# Nanobody mutations at the surface of a bacterial nucleotidyltransferase

The target was a bacterial nucleotidyltransferase, or possibly one domain of it.

Target sequence: MKRDGVLRILAANREKLGRFSVKSIALFGSVARDEAVPGSDIDLLVEFSEPVGLFDFIRLKNHLEDLLQAPVDLVTPDALKDRIREKILREAIRAA

Starting nanobody (VHH) sequence: QVQLVESGGGLVRPGGSLRLSCAASGSISNFHSVGWYRQAPGKQRELVARIYRRGGTDYADSVKGRFTISRDNAKNAVYLQMNSLKPEDTAVYYCNASLSRYTGEDYWGQGTQVTVSS

Structure prediction before any mutation:
């Protein structure tokens, strides 16, 4: 799936994402750069409006995979490895 | 919260075999990777084997050819088949799971003892 297609789908589903306590969601990685190959994960950076448990995090991940019909690698900024955090934050494109 | 539960440890003579299981409270297929680490008394915890969501595997050099990691999504479990066991394999074996390749967040089981002794 191409970058702009992913961004449109996420933006169109902003209300549903809010039901998962999503404050913002952004695209990064090969899809964000329009360099994705078949089988690439869609890499998403999420911020929550309140802390969520792991089961709710996985529920959101599964919802996003169903929505985008592709594997999703879902992360929060605080959980990113230190070495790569700044690069990912600069690269990320906010969708919703 | 994720709970990982190991089983299958025990006492075995040199040359014997054991099969370790790791079960998760959620779906094991949601993890980017699941692996086994071990820690012997007085030593650092070390990677033994790891299996990735897409099927790739990694092994420590010391266990290649003797240990096999596998995943059964229908049974929601990851297994470590340990053959040709040596006294040097004696350790507590821990299951470890990672949700993403971008994070350092891992989830650990409580461990299961493997003892290889005459």
């Amino acid at each position: 799936m191409k970058r702009d297609g992913v961004l449109r789908i996420l933006a169109a589903n902003r209300e549903k994402l809010g039901r998962f306590s999503v404050k913002s969601i952004a695209l990064f990685g090969s899809v964000a750069r329009d360099e994705a190959v078949p089988g690439s994960d869609i890499d998403l950076l999420v911020e929550f409006s309140e802390p969520v448990g792991l089961f709710d995090f996985i529920r959101l991940k599964n919802h996003l995979e169903d929505l985008l019909q592709a594997p999703v690698d879902l992360v929060t900024p605080d959980a990113l490895k230190d070495r790569i955090r700044e690069k990912i934050l600069r690269e990320a494109i906010r969708a919703a | 919260q994720v709970q990982l539960v190991e089983s299958g440890g025990g006492l075995v003579r040199p040359g014997g075999s054991l099969r370790l299981s790791c079960a998760a409270s959620g779906s094991i297929s949601n993890f980017h990777s699941v692996g086994w680490y071990r820690q012997a008394p007085g030593k650092q915890r070390e990677l033994v084997a790891r299996i990735y969501r897409r099927g790739g595997t990694d092994y420590a050099d010391s266990v290649k050819g003797r240990f096999t990691i596998s995943r059964d999504n229908a049974k929601n479990a990851v297994y470590l088949q340990m053959n040709s066991l040596k006294p040097e394999d004696t350790a507590v074996y821990y299951c470890n799971a990672s949700l993403s390749r971008y994070t350092g967040e891992d989830y650990w089981g409580q461990g299961t003892q493997v003892t290889v002794s005459s």

The target site combined an acidic patch (Asp41, Asp43, Asp73), a helical face (Leu54, Phe57, Ile58, Lys61, Asn62, Glu65) and a group of hydrophobic residues (Phe28, Val75, Ala79, Ile84, Ile88). Both chains are numbered sequentially, without an antibody numbering scheme.

All structures and binding effects described here were computed, not measured. Each mutant was compared with the template, the best design up to that point, and its mutations were carried forward only where stated.

## The binder's CDR loops and the target's helical face

With Arg53His and Ser100Asn included, the binder was predicted to bind far less well than the starting template. Its Arg53, in CDR2, had formed a salt bridge with target Glu65, while Ser100, in CDR3, had hydrogen-bonded to target Asp73. The mutant could not be placed reliably. Histidine is shorter than arginine and mostly uncharged, and asparagine is bulkier than serine, so either could have disturbed these interactions.

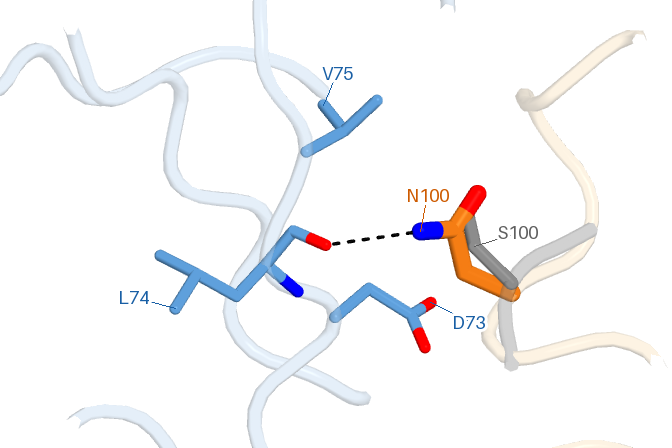
Ser100Asn near target Asp73, Leu74 and Val75, with the old side chain gray, the new one orange and target residues blue. Throughout, dashed lines are the polar contacts of just the one model drawn; only those that persist from model to model count as bonds in the text.

Modelling suggested that Asn30Asp and Gly104Ala together enhanced recognition of the target, and both entered the template. Binder residue 30, in CDR1, rested against target Ile58 before and after. In CDR3, Gly104 had only grazed the target, whereas Ala104 packed against target Lys81 and made a backbone hydrogen bond with Ala79. Binder Thr103 also gained a hydrogen bond to that backbone, although it and Tyr102 left target Val75. Alanine may have steadied the loop, but its effect was not isolated.

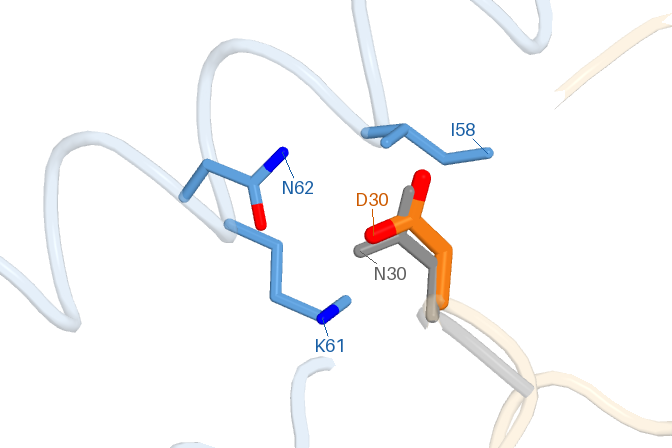
Asn30Asp beside target Ile58, Lys61 and Asn62.

The pair Arg54Gly (CDR2) and Thr103Met (CDR3) was predicted to strengthen binding and was carried forward. Binder Gly54 gave up arginine's salt bridge with target Asp41 and hydrogen bond to the Gly39 backbone. Met103 exchanged threonine's bond to target Ala79 for packing against Phe57 and Val75, while binder Leu99 lost contact with target Leu54. A flexible, nonpolar side chain plausibly suited that surface, though either mutation could have supplied the gain.

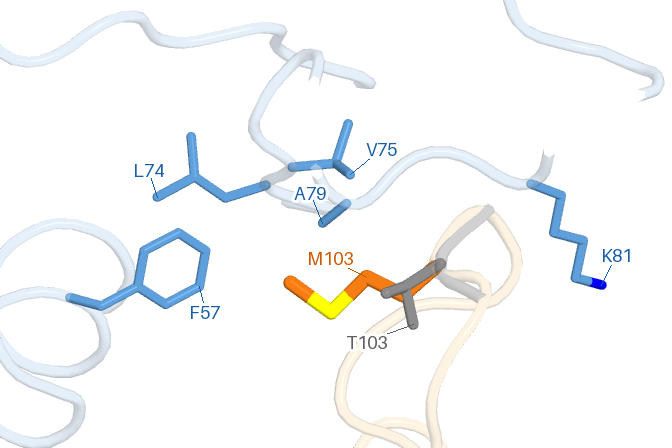
Thr103Met among target Phe57, Leu74, Val75, Ala79 and Lys81.

Following Ser100Gly and Tyr107Gly, the modelled complex was far less stable, with no dependable binding orientation. Binder Tyr107 had only brushed target Leu54, whereas Ser100 had hydrogen-bonded to Asp73. Removal of the serine hydroxyl was one possible cause, and the flexibility that the glycines added to CDR3 was another.

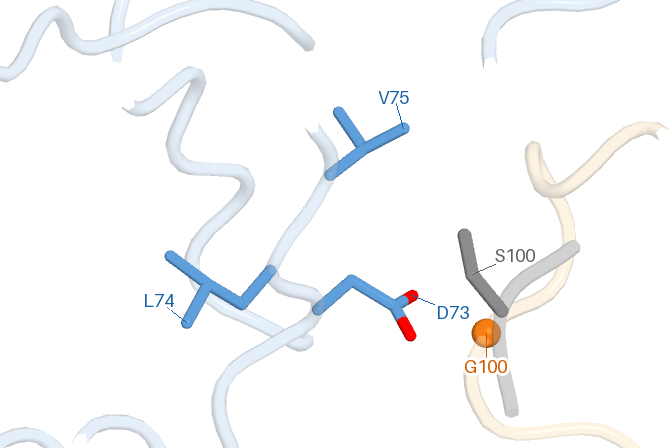
Ser100Gly near target Asp73, Leu74 and Val75.

Predicted binding, given Asp30Ser and Arg53Phe, dropped sharply. Binder Ser30 still lay against target Ile58, but Phe53 made no lasting contact, and the salt bridge to target Glu65 disappeared. This suggested that the bridge outweighed any repulsion between binder Arg53 and nearby target Lys61, although the loss of Asp30's charge may also have mattered.

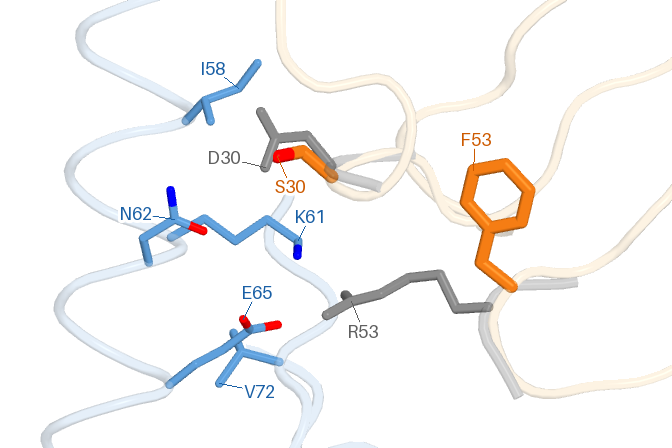
Asp30Ser and Arg53Phe with target Ile58, Lys61, Asn62, Glu65 and Val72.

## CDR3 across the hydrophobic surface

When it carried Leu99Gln, Ser100Glu and Tyr102Asp, the binder was expected to fall far short of the template, and its position became uncertain. Its Leu99 had contacted target Ile58, and Ser100 had bonded to Asp73. Binder Tyr102 had nestled among target Phe28, Asp43, Asp73, Ile84 and Ile88, hydrogen-bonding to Asp43 and, through its backbone, to Lys81. The mutations removed nonpolar surface and introduced negative charges where the target was already acidic, probably a costly combination.

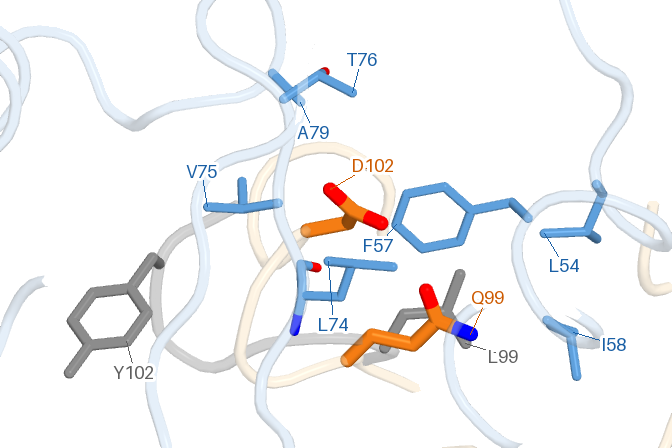
Tyr102Asp and Leu99Gln overlaid on the template's pose, with target Leu54, Phe57, Ile58, Val75 and Ala79.

The calculations indicated that His32Tyr with Met103Thr left recognition about the same, and the template was retained. Binder residue 32, in CDR1, only skimmed target Asp41 and Asp73 in either form. Thr103 lost methionine's packing on target Phe57 and Val75 but recovered the hydrogen bond to the Ala79 backbone, while binder Leu99 and Glu105 gained contact with target Leu54 and Ala79, respectively. These exchanges may have balanced, implying that methionine was not essential.

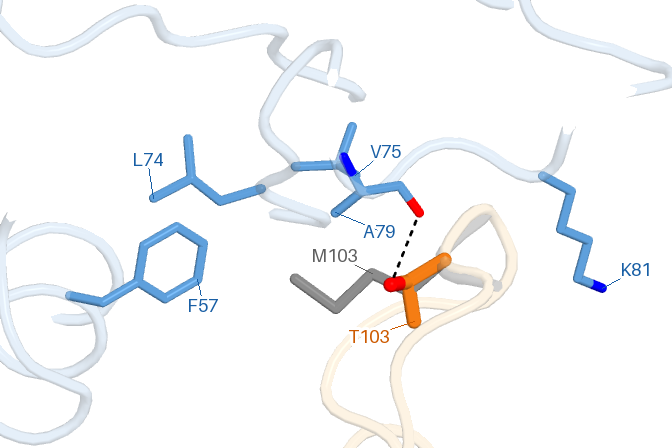
Met103Thr among target Phe57, Leu74, Val75, Ala79 and Lys81.

The CDR3 mutations Ser98Ala, Met103Thr and Ala104Asp were predicted to weaken binding. Binder residue 98 had no persistent target contact in either form. Thr103 packed on target Val75 and Ala79 but not Phe57, and binder Tyr102 regained Val75. Asp104 stayed against target Lys81 but lost the backbone bond to Ala79, and binder Arg101 lost its backbone bond to Lys81. Since Met103Thr had been tolerated in the preceding mutant, suspicion fell on Ala104Asp, although Ser98Ala could have altered the loop indirectly.

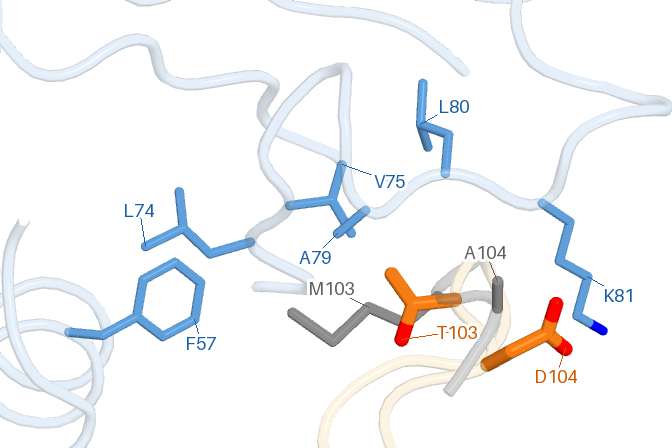
Met103Thr and Ala104Asp with target Phe57, Val75, Ala79, Leu80 and Lys81.

## CDR1 and the base of CDR3

After Ser33Tyr, Leu99Tyr and Glu105Gln, the complex was predicted to be far more stable, and all three joined the template. Binder residues 33 and 105 made no sustained target contact before or after. Whereas Leu99 had touched target Ile58, Tyr99 spanned Leu54 and Ile58, and its backbone hydrogen-bonded to Lys61. The unchanged binder His32 gained hydrogen bonds to target Asp41, Lys61 and the Val72 backbone, while framework Val2 left target Leu54. The larger ring may have seated the binder better on the helix, though the other mutations could have helped by shaping the loops or removing a negative charge.

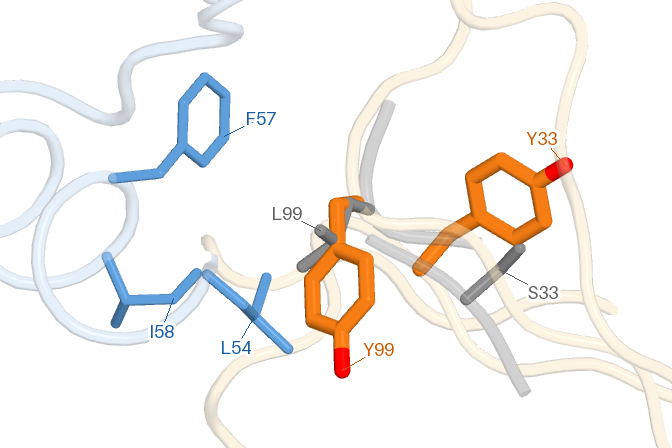
Leu99Tyr and Ser33Tyr with target Leu54, Phe57 and Ile58.

With His32Lys, Gly54Arg and Tyr99Leu, computed binding fell steeply. Binder Lys32 formed a salt bridge with target Asp41 but lost histidine's hydrogen bonds to Lys61, Val72 and Asp73. Arg54 again reached target Gly39 and Asp41, while Leu99 packed on Phe57 and Ile58 without the backbone bond to Lys61. Binder Arg101 lost its bridge to target Asp41, and Arg53 its contact with Asn62. The new charge pairs apparently did not compensate, perhaps because they competed for the same aspartate.

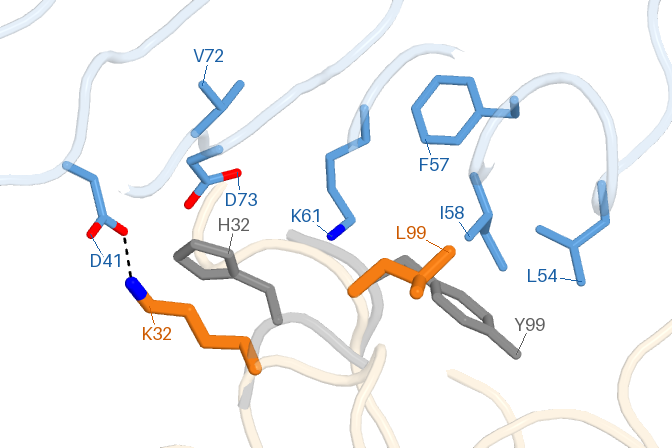
Tyr99Leu and His32Lys with target Asp41, Leu54, Phe57, Ile58, Lys61, Val72 and Asp73.

## The acidic patch and its neighbours

With Arg101Trp and Ala104Gly in place, the binder was expected to perform far below the template, and no reliable complex emerged. Its Arg101 had formed salt bridges with target Asp41, Asp43 and Asp73, which a neutral indole cannot do. That loss was the likelier cause, since earlier designs had docked with Gly104, although glycine also removed the methyl group from the residue lying against target Lys81.

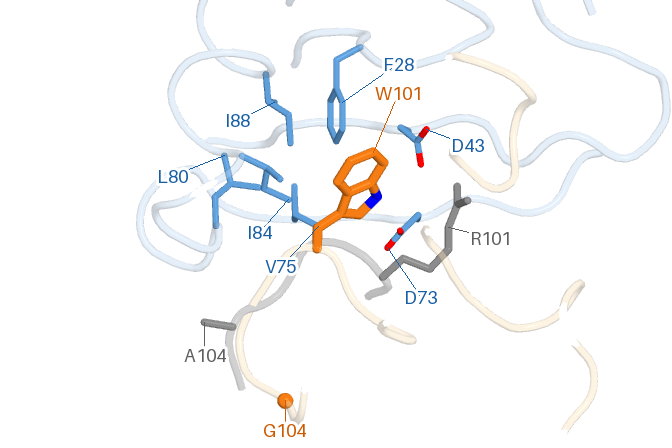
Arg101Trp and Ala104Gly with target Phe28, Asp43, Asp73, Val75, Leu80, Ile84 and Ile88.

The model suggested that Ser100Leu and Tyr102Phe greatly hindered recognition, leaving the binding mode unresolved. Each removed a binder hydroxyl, from a residue that had hydrogen-bonded to target Asp73 or Asp43, respectively. Phenylalanine preserved the ring, so aromatic packing alone may have been insufficient, or leucine may simply have been too large at position 100.

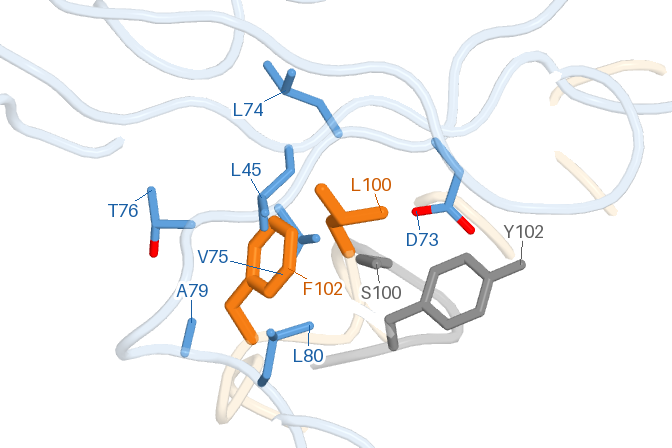
Tyr102Phe and Ser100Leu overlaid on the template's pose, with target Leu45, Asp73, Val75, Ala79 and Leu80.

The CDR3 substitutions Tyr99Arg and Arg101Lys were predicted to weaken binding severely, and the mutant had no well-defined placement. Binder Arg99 put a charge where tyrosine had covered target Leu54 and Ile58, near the positive Lys61. Lys101 retained its charge but lacked the broad guanidinium group that had engaged the target's aspartates. Both changes could have contributed.

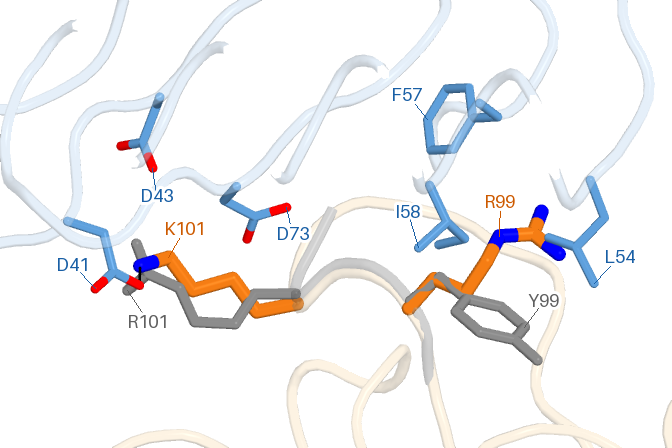
Arg101Lys and Tyr99Arg with target Asp41, Asp43, Leu54, Phe57, Ile58 and Asp73.

Following Asp30Ser and Tyr99Lys, the computed complex was much less stable and its geometry uncertain. Both original binder residues had packed against target Ile58. Serine had preserved that contact in an earlier mutant, so the more probable problem was a positive side chain replacing the ring on the helix's nonpolar face.

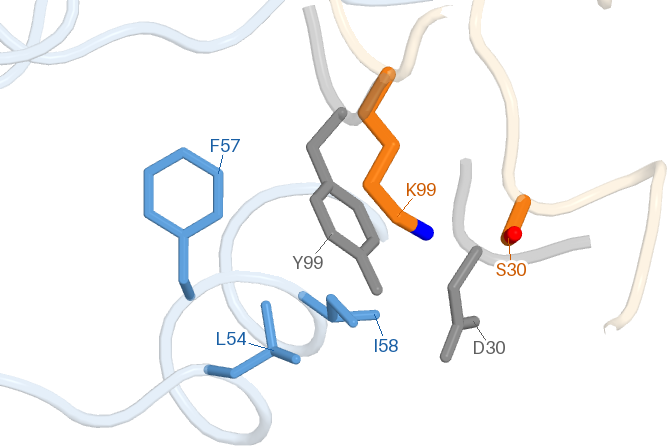
Tyr99Lys and Asp30Ser with target Leu54, Phe57 and Ile58.

Expected binding, given Asp30Lys, Tyr99Trp and Tyr102Arg, declined sharply, and no trustworthy pose was obtained. Binder Lys30 reversed a charge beside target Ile58, and Trp99 enlarged the ring that had lain on the same helix. Arg102 might have complemented target Asp43, but was presumably a poor match for Phe28, Ile84 and Ile88. Tryptophan could not be judged separately from these changes.

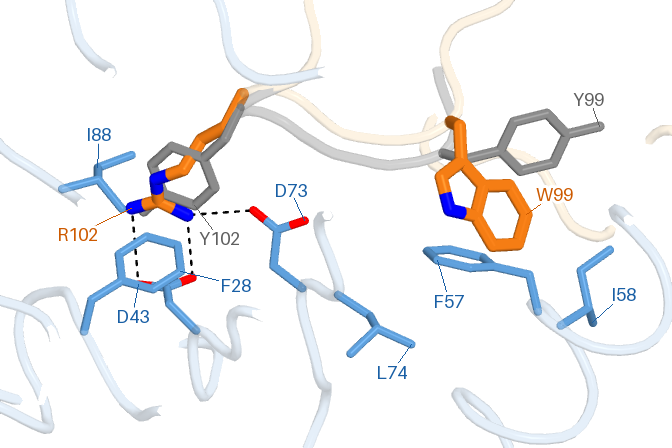
Tyr102Arg and Tyr99Trp with target Phe28, Asp43, Phe57, Ile58, Asp73, Leu74 and Ile88.

With Arg53Lys and Arg101Lys included, the binder was predicted to underperform the template. Its Lys53 preserved the salt bridge to target Glu65 and the hydrogen bond to Asn62. Lys101 kept the backbone bonds to target Asp73 and Lys81 and the salt bridge to Asp41, but lost the bridges to Asp43 and Asp73. This suggested that arginine's shape, as well as its charge, mattered at position 101.

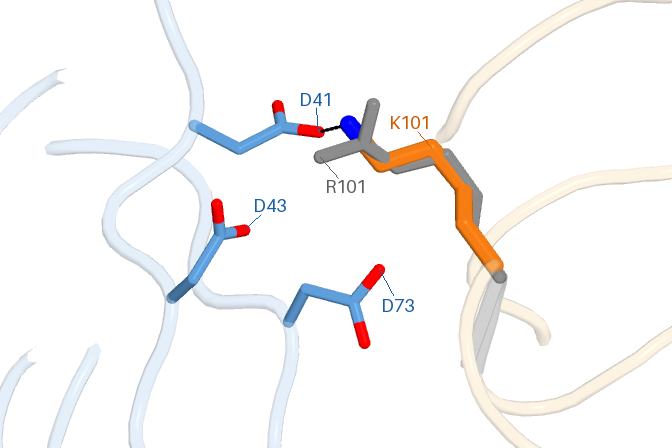
Arg101Lys facing target Asp41, Asp43 and Asp73.

## The complete interface

The best design carried Asn30Asp, Ser33Tyr, Arg54Gly, Leu99Tyr, Thr103Met, Gly104Ala and Glu105Gln. Its interface was modelled with confidence, and it was predicted to bind far better than the starting nanobody.

Final sequence: QVQLVESGGGLVRPGGSLRLSCAASGSISDFHYVGWYRQAPGKQRELVARIYRGGGTDYADSVKGRFTISRDNAKNAVYLQMNSLKPEDTAVYYCNASYSRYMAQDYWGQGTQVTVSS

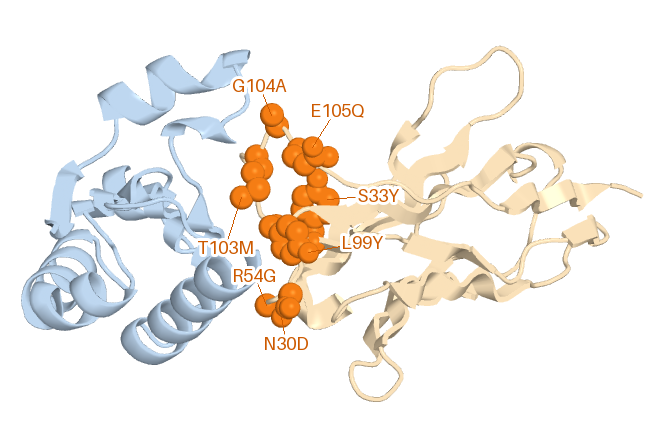
The final complex, with the target pale blue, the binder pale orange and side chains differing from the start as orange spheres.

Because mutations always came in combination, the preferences at individual positions remained inferences. The predictions favored a CDR3 core inherited from the starting design: a small hydroxyl at binder position 100 for target Asp73, arginine at 101 for the acidic patch, and tyrosine at 102 to pack against Phe28, Ile84 and Ile88 while hydrogen-bonding to Asp43.

Along the target helix, they favored binder Tyr99 over Leu54 and Ile58, Asp30 beside Ile58, and a long positive side chain at 53 for Glu65. Binder His32 linked the helix to the acidic patch through hydrogen bonds. Alanine suited binder position 104 beside target Ala79 and Lys81, methionine or threonine appeared acceptable at 103, and position 54 needed no side chain.

The combinations to avoid, according to these predictions, were those that placed a positive charge at binder position 99, put acidic residues at 100, 102 or 104, removed the charge at 53, or replaced any of Ser100, Arg101 and Tyr102, even with a close chemical relative.